# Side-chain swaps in a nanobody against toxin RelE

The target is toxin RelE: MDYKIKFLKNVTEKDLPSLPIKIESRVNKAIQERLTVDPVNLGEPLYHSFKGFRRLRVGDYRIMYCADTTKHEVTIVTIGHRDTIYEKALKVLKNHVFQ

The starting nanobody, numbered sequentially along its chain: EVQLVESGGGLVQPGGSLRLSCAASGRTFDLLTLAWYRQAPGKGRELVAGINGFSNTKYADSVKGRFTISRDNAKNTLYLQMNSLRPEDTAVYYCAANFELTASLDNFEPSDFDYWGQGTLVTVSS

Co-folded model of the target and the binder:
Amino acid sequence: MDYKIKFLKNVTEKDLPSLPIKIESRVNKAIQERLTVDPVNLGEPLYHSFKGFRRLRVGDYRIMYCADTTKHEVTIVTIGHRDTIYEKALKVLKNHVFQ
Amino acid sequence: EVQLVESGGGLVQPGGSLRLSCAASGRTFDLLTLAWYRQAPGKGRELVAGINGFSNTKYADSVKGRFTISRDNAKNTLYLQMNSLRPEDTAVYYCAANFELTASLDNFEPSDFDYWGQGTLVTVSS
Repeated sequence: MDYKIKFLKNVTEKDLPSLPIKIESRVNKAIQERLTVDPVNLGEPLYHSFKGFRRLRVGDYRIMYCADTTKHEVTIVTIGHRDTIYEKALKVLKNHVFQ
Repeated sequence: EVQLVESGGGLVQPGGSLRLSCAASGRTFDLLTLAWYRQAPGKGRELVAGINGFSNTKYADSVKGRFTISRDNAKNTLYLQMNSLRPEDTAVYYCAANFELTASLDNFEPSDFDYWGQGTLVTVSS
């Protein structure tokens, strides 16, 4: 039932610390309470350049992640404002190997 | 990067009590799995107690009923209340942390932890 949540280093070292304090607590709760329980149904699939990834909305912010339903694992790829999240995600994906 | 600083160690008589604290840097404390390990002279590092991000706890058999692990997310602090101390509890106590959220209690091997404090010495002797 529960998913294990893993984080890319950029998320714990850059994205989370850079969030406004008010948003940080809401993002943490969303990860702990929603992505651990039902990451497939509670987040929305992404398409085109981001096929295979999903997003969860928290106010004006987005949590981008992928879910492995066989291993019951979620990997948080990046977190950011709705206006910049996809540019951030492209940089992260160019710098990381997911195969 | 998470930095962990232990405090509260010292010399205590058998049957006494101590409370260890571990202060964590940063704003992501809520997402940490945390543990106390100890290492006695001439022995390997062993789990004392662990607490995950859901506040589920695990204890070594040798400390059950005597030690209580807890966390205060508002203060970014992990605690270990140690009661009924015995000479065999003498060790350096280490705080450990990792960014991994799971309801499982299977992730308390030393290799599961990326961040470690420098340790605090607890000596139990008459």

All structures and changes in binding described here are computed, not measured.

## Round 1: Tryptophan in place of Asp30, alanine in place of Leu101

What happens when the binder takes tryptophan in place of Asp30 in CDR1 and alanine in place of Leu101 in CDR3?

Prediction: The variant is predicted to bind much worse than the starting design. Originally, Asp30's backbone hydrogen-bonds to target Gln32, while Leu101 pairs backbones with target Ile5 and packs against Ile5 and Gln32. Alanine probably gives up that packing, but the variant cannot be placed reliably, and neither swap is tested alone.

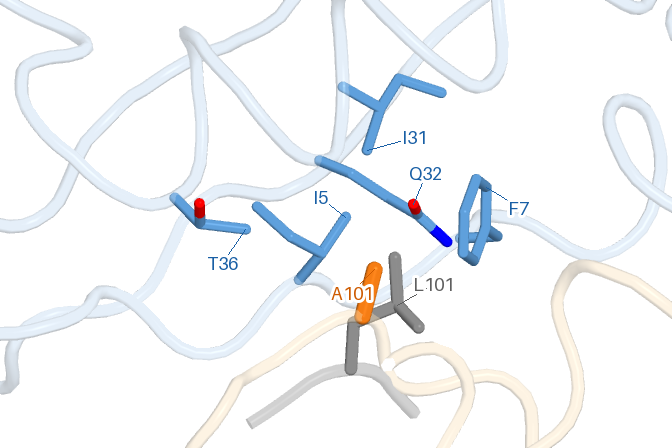
Alanine (new, orange) in place of Leu101 (old, gray), with target Ile5, Phe7, Ile31, Gln32 and Thr36 in blue. These views use one predicted model apiece and draw its polar contacts as dashes; the text goes by what most predictions agree on, which may be fewer bonds.

## Round 2: Valine in place of Arg27

How does valine in place of Arg27, in CDR1, fare?

Prediction: Predicted binding is reduced relative to the start. Arg27 forms a salt bridge with target Glu24 and hydrogen-bonds to the target backbone at Pro17 and Leu19. Valine lacks the reach and charge for either job, a likely explanation, although its position is uncertain.

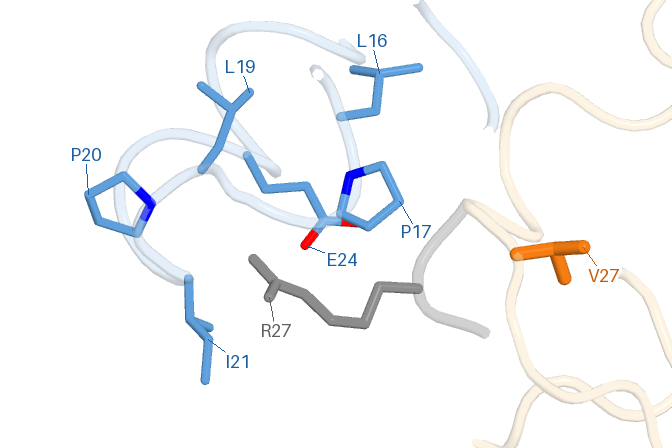
Valine in place of Arg27, overlaid on the earlier design's pose, near target Pro17, Leu19 and Glu24.

## Round 3: Tyrosine in place of Gly53

What does tyrosine in place of Gly53 do in CDR2?

Prediction: It is expected to reduce affinity sharply compared with the start. Gly53 only grazes target Gln32. No dependable structure emerges for the variant; the ring may lack room, or the loop may need glycine's flexibility.

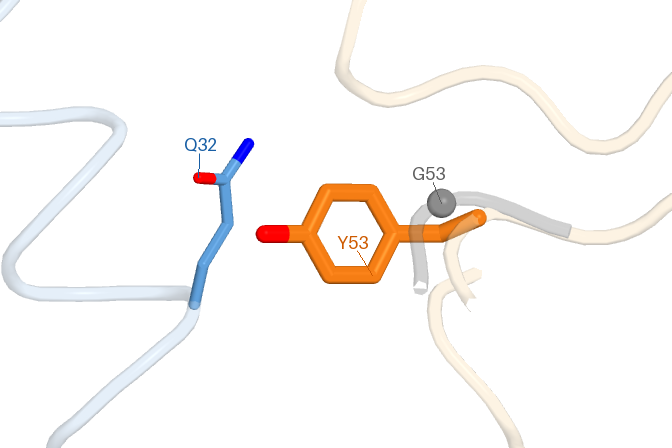
Tyrosine in place of Gly53, beside target Gln32.

## Round 4: Isoleucine in place of Leu31

Does isoleucine in place of Leu31, in CDR1, make a difference?

Prediction: Predicted binding is essentially unchanged, and the starting design stays. Isoleucine keeps leucine's packing against target Phe7 and Asn28 but not Gln32, which gains a hydrogen bond to the backbone of binder Gly53. Either hydrophobic shape seems to fit.

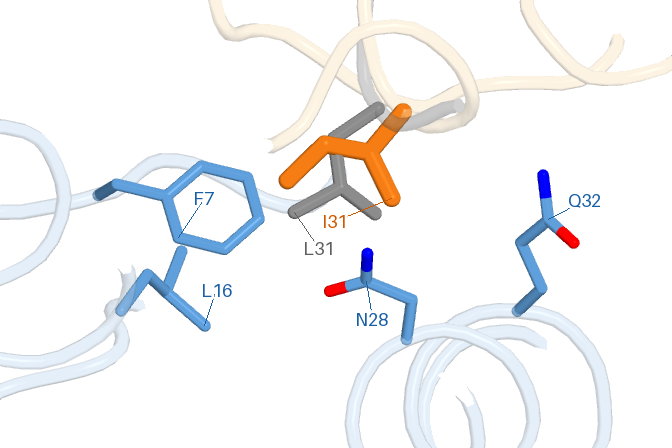
Isoleucine in place of Leu31, with target Phe7, Leu16, Asn28 and Gln32.

## Round 5: Threonine in place of Phe99

What follows from threonine in place of Phe99 in CDR3?

Prediction: This design is predicted to bind far worse than the start. The ring of Phe99 lies against target Phe7 and Thr12. Small, polar threonine probably cannot cover that surface, though the model gives it no trustworthy placement.

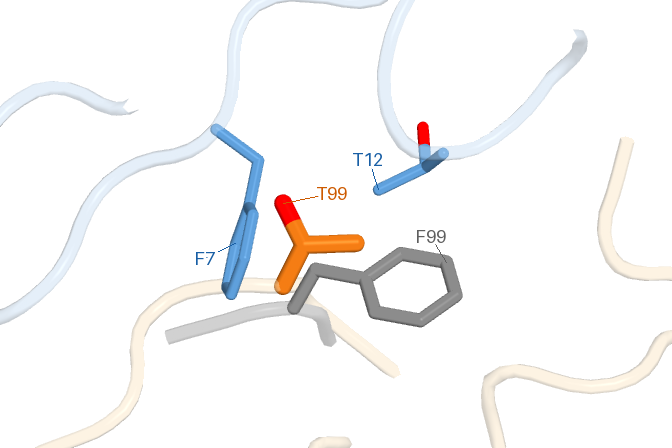
Threonine in place of Phe99, with target Phe7 and Thr12.

## Round 6: Valine in place of Glu100, serine in place of Ala103

How does CDR3 respond to valine in place of Glu100 and serine in place of Ala103?

Prediction: Predicted binding is greatly improved, and both swaps enter the best design so far. Valine gives up glutamate's salt bridge with target Lys4 but still packs against it. Serine hydrogen-bonds to target Asp2, which alanine only rested against. Binder Leu101 also reaches target Ile31, while binder Leu31 and Phe99 lose contact with target Gln32 and Phe7, respectively.

Valine favors an extended backbone and may steady the pairing with the target's strand, and serine's hydroxyl suits an acidic neighbor. Their contributions cannot be separated.

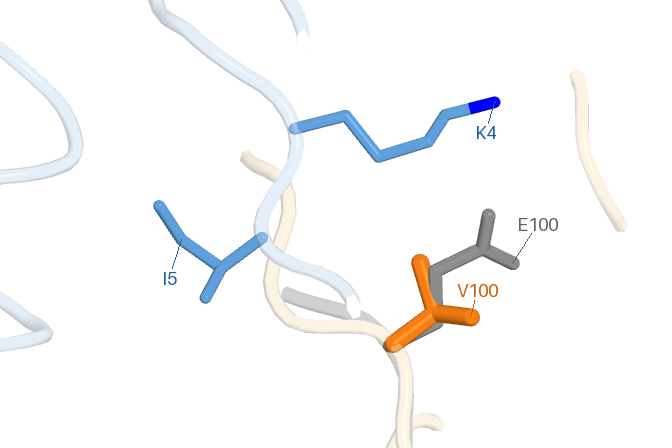
Valine in place of Glu100, with target Lys4 and Ile5.

## Round 7: Tryptophan in place of Phe54

What is the effect of tryptophan in place of Phe54 in CDR2?

Prediction: The swap is expected to reduce affinity relative to the round 6 design. Both rings rest on target Thr36, but binder Leu101 trades target Ile31 and Gln32 for Phe7. The larger ring may disturb neighboring packing against the target's helix.

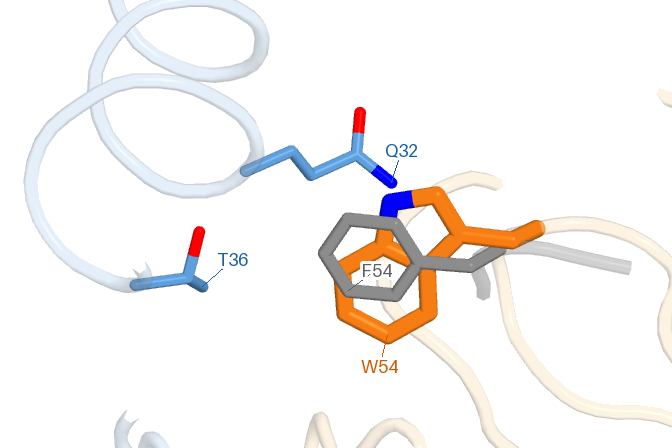
Tryptophan in place of Phe54, with target Gln32 and Thr36.

## Round 8: Tryptophan in place of Phe99, glutamine in place of Leu101

What if CDR3 carries tryptophan in place of Phe99 and glutamine in place of Leu101?

Prediction: The pair is predicted to bind worse and is dropped. Tryptophan keeps target Thr12 and adds Phe7. Glutamine retains the backbone pairing with target Ile5 and hydrogen-bonds to Gln32, but loses leucine's packing against Ile31, Gln32 and Thr36. That loss may outweigh the new contacts, though either swap could be responsible.

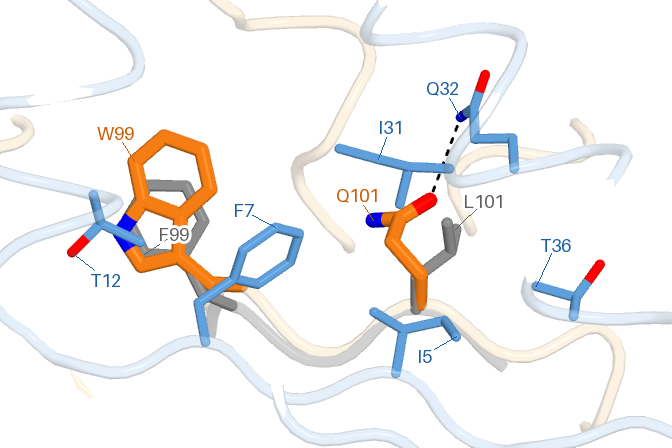
Glutamine in place of Leu101 and tryptophan in place of Phe99, with target Ile5, Phe7, Thr12 and Gln32.

## Round 9: Glycine in place of Asn107

How does glycine in place of Asn107, in CDR3, compare?

Prediction: Predicted binding stays about the same, and asparagine is retained. Neither residue holds a lasting contact with the target in this comparison, which fits the indifference.

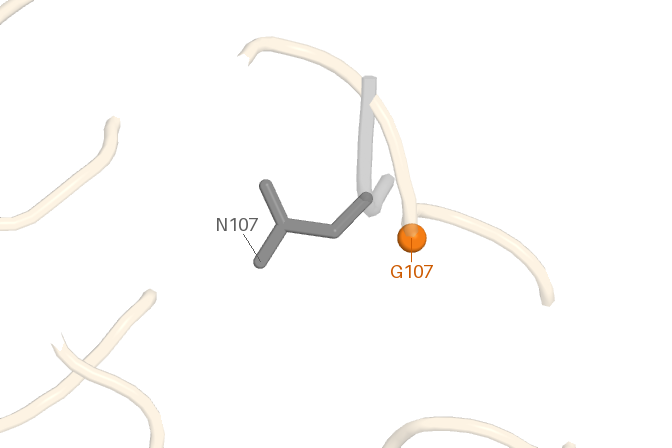
Glycine in place of Asn107, with no target residue near enough to draw.

## Round 10: Tyrosine in place of Asp30, leucine in place of Phe99

What comes of tyrosine in place of Asp30 in CDR1 alongside leucine in place of Phe99 in CDR3?

Prediction: Together they are expected to reduce affinity greatly, so neither is kept. Tyrosine exchanges the backbone hydrogen bond to target Gln32 for a hydrogen bond to Glu24 and packing against Asn28. Binder Arg27 and Leu31 lose their respective packing on those residues, suggesting that tyrosine crowds them. Leucine still meets target Thr12, but losing the aromatic ring may also matter.

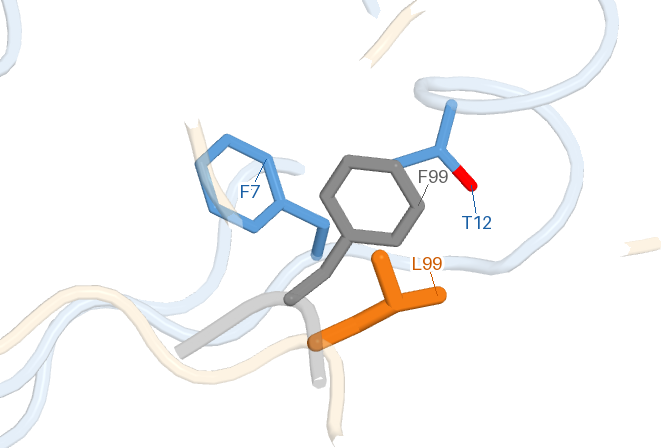
Leucine in place of Phe99, with target Phe7 and Thr12.

## Round 11: Glutamine in place of Val100, tyrosine in place of Leu101

What do glutamine in place of Val100 and tyrosine in place of Leu101 do in CDR3?

Prediction: Predicted binding is roughly unchanged, and the round 6 design stands. Glutamine packs against target Lys4 as valine does. Tyrosine preserves the backbone pairing with target Ile5 and the packing on Ile5, Gln32 and Thr36, though not Ile31. Its ring appears to do most of leucine's work in this combination.

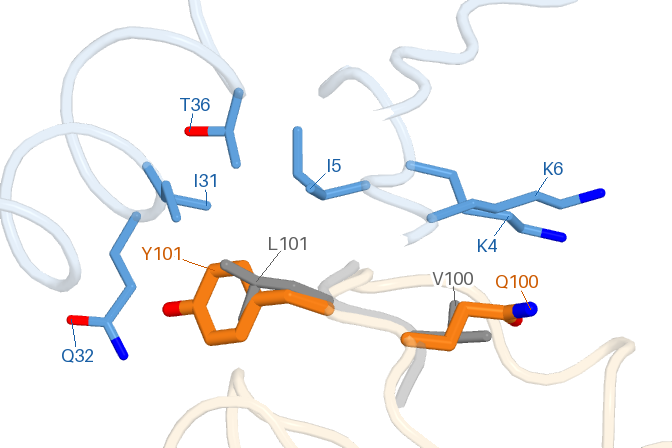
Tyrosine in place of Leu101 and glutamine in place of Val100, with target Lys4, Ile5, Gln32 and Thr36.

## Round 12: Glutamate in place of Thr102

Does glutamate in place of Thr102, in CDR3, change anything?

Prediction: Predicted binding is reduced against the best design so far. Both side chains lie against target Lys4, and glutamate forms no salt bridge despite the opposite charge. The contacts leave the decline unexplained.

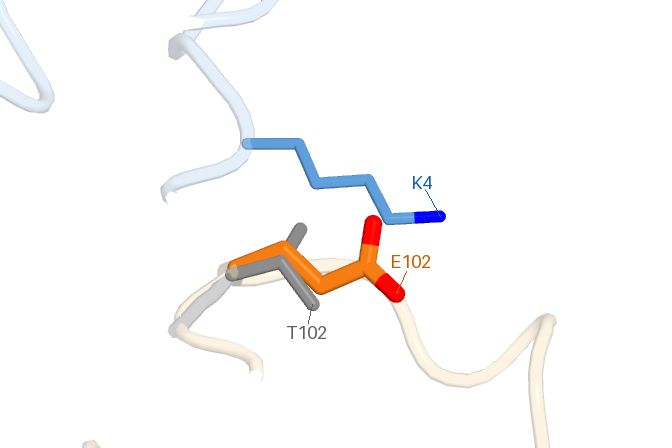
Glutamate in place of Thr102, beside target Lys4.

## Round 13: Valine in place of Asn98

What happens with valine in place of Asn98 in CDR3?

Prediction: The variant is predicted to bind better and becomes the best design so far. Neither residue touches the target consistently, so contacts do not account for the gain. Valine may help support the loop from its base.

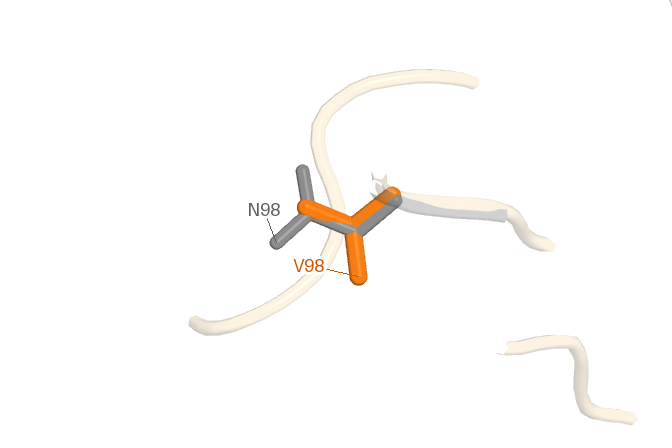
Valine in place of Asn98, with no target residue close enough to show.

## Round 14: Tryptophan in place of Phe54

With Val98 now in the binder, how does tryptophan in place of Phe54 fare?

Prediction: Predicted binding is again reduced, and phenylalanine stays. Tryptophan keeps the contact with target Thr36, but binder Leu101 loses target Ile31 and Thr36 while gaining Phe7. As in round 7, extra bulk seems to unsettle a neighbor.

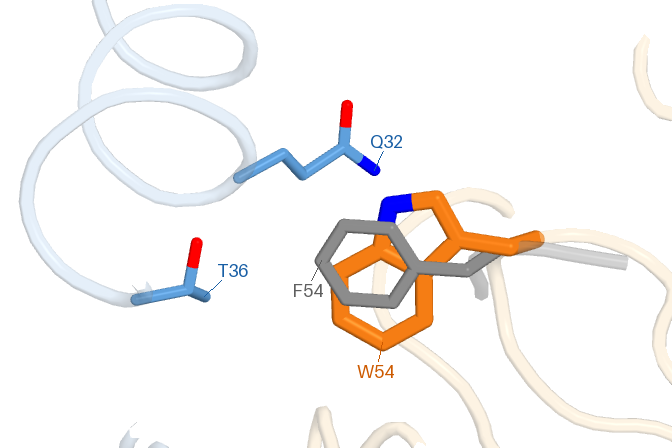
Tryptophan in place of Phe54, near target Gln32 and Thr36.

## Round 15: Aspartate in place of Phe54

And what about aspartate in place of Phe54?

Prediction: It is expected to reduce affinity severely relative to the best design so far. The packing against target Thr36 disappears, and aspartate merely brushes target Met1. Binder Leu101 also loses target Ile31. A short, charged side chain probably cannot replace the ring's nonpolar face.

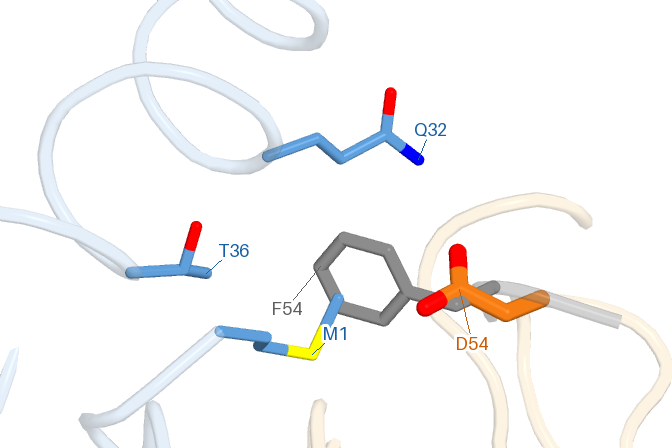
Aspartate in place of Phe54, with target Met1, Gln32 and Thr36.

## Round 16: Tyrosine in place of Phe99

What is the effect of tyrosine in place of Phe99 in CDR3?

Prediction: The design is predicted to bind about equally well, and Phe99 remains. Either ring rests against target Thr12, and the added hydroxyl gains no contact. Set beside threonine in round 5, this suggests that the ring is the useful part.

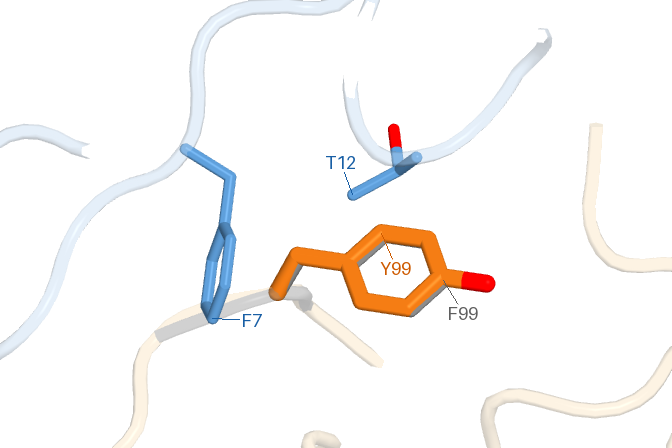
Tyrosine in place of Phe99, with target Phe7 and Thr12.

## Round 17: Isoleucine in place of Thr102

How does CDR3 take isoleucine in place of Thr102?

Prediction: Predicted binding is strongly reduced, so threonine stays. Packing against target Lys4 persists, but binder Leu101 loses target Ile31 and Thr36. Since glutamate also fares worse, threonine's small size or its hydroxyl may help position this stretch of loop.

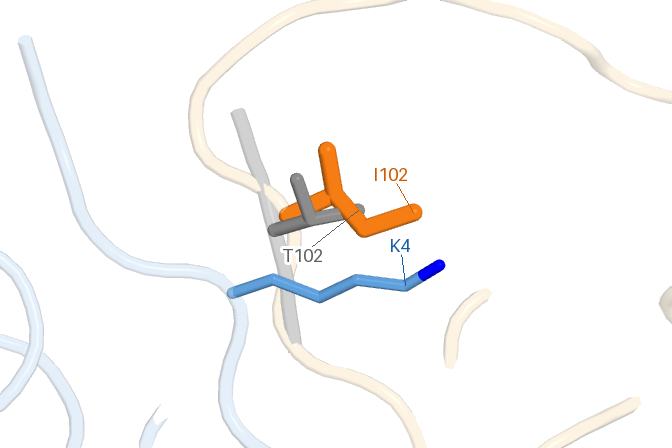
Isoleucine in place of Thr102, beside target Lys4.

## Round 18: Serine in place of Thr28

Does serine in place of Thr28, in CDR1, make a difference?

Prediction: The swap is expected to enhance affinity and joins the best design so far. Threonine leans on target Leu16, whereas serine hydrogen-bonds to target Glu24 and Asn28, with its backbone also bonding to Glu24. Binder Asp30 adds hydrogen bonds to target Asn28 and Gln32. Shedding a methyl group may let CDR1 settle against the helix's polar face.

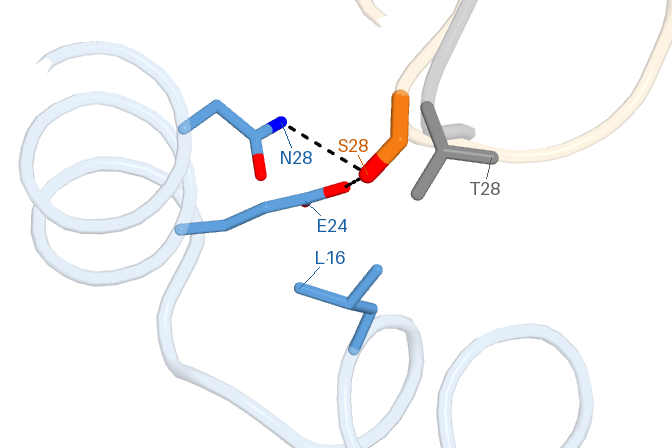
Serine in place of Thr28, with target Leu16, Glu24 and Asn28.

## Round 19: Isoleucine in place of Ser28

What follows from isoleucine in place of Ser28?

Prediction: This variant is predicted to bind much worse, and serine is kept. Isoleucine packs against target Thr12 and Leu16 but forfeits the hydrogen bonds to Glu24 and Asn28. Binder Asp30 loses its new bonds too. Hydrophobic contact here seems a poor substitute for the polar network.

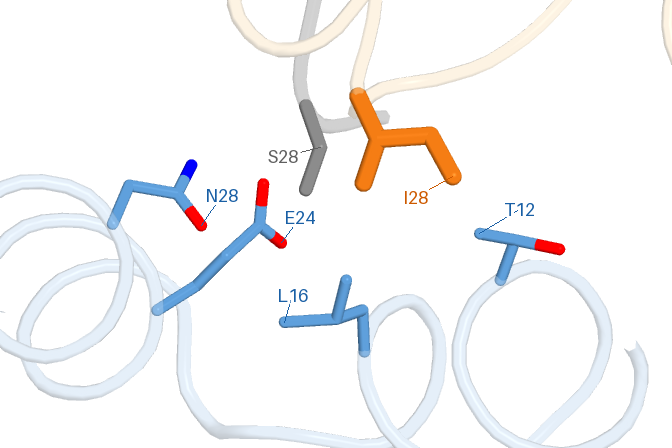
Isoleucine in place of Ser28, with target Thr12, Leu16, Glu24 and Asn28.

## Which design comes out best?

The round 18 design is predicted to bind far better than the start, and its interface is modelled with confidence. It carries serine in place of Thr28, valine in place of Asn98, valine in place of Glu100 and serine in place of Ala103.

Its sequence: EVQLVESGGGLVQPGGSLRLSCAASGRSFDLLTLAWYRQAPGKGRELVAGINGFSNTKYADSVKGRFTISRDNAKNTLYLQMNSLRPEDTAVYYCAAVFVLTSSLDNFEPSDFDYWGQGTLVTVSS

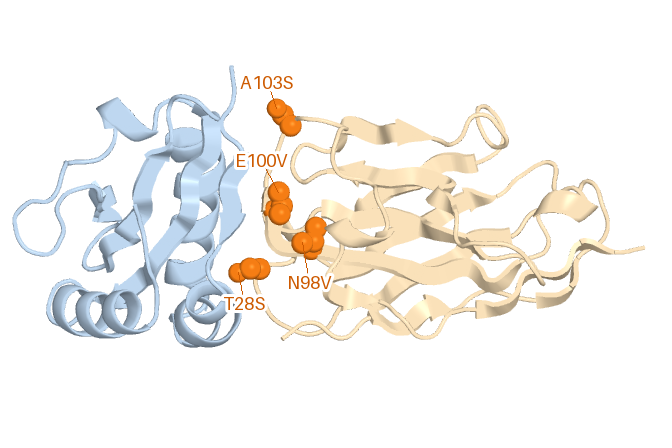
The whole final complex, with the target pale blue, the binder pale orange and side chains that differ from the start as orange spheres.

## What does RelE want from a binder?

In CDR1, the predictions favor polar partners for the target helix bearing Glu24, Asn28 and Gln32: long, positive Arg27, small Ser28 and hydrogen-bonding Asp30. Leucine or isoleucine at binder position 31 covers target Phe7. In CDR2, they favor glycine at 53 and phenylalanine at 54, the latter against target Thr36.

In CDR3, they favor phenylalanine or tyrosine at 99, and a sizeable, largely nonpolar residue at 101 that pairs backbones with target Ile5 while reaching the helix. Val98 and Thr102 are preferred, as is Val100 together with Ser103, facing target Lys4 and Asp2. The salt bridge from binder position 100 appears dispensable.

The predictions argue against valine at binder position 27, isoleucine at 28, tyrosine at 53, tryptophan or aspartate at 54, threonine at 99, and glutamate or isoleucine at 102. Large rings at 30 and alanine or glutamine at 101 also look unfavorable, though they appear only in paired swaps.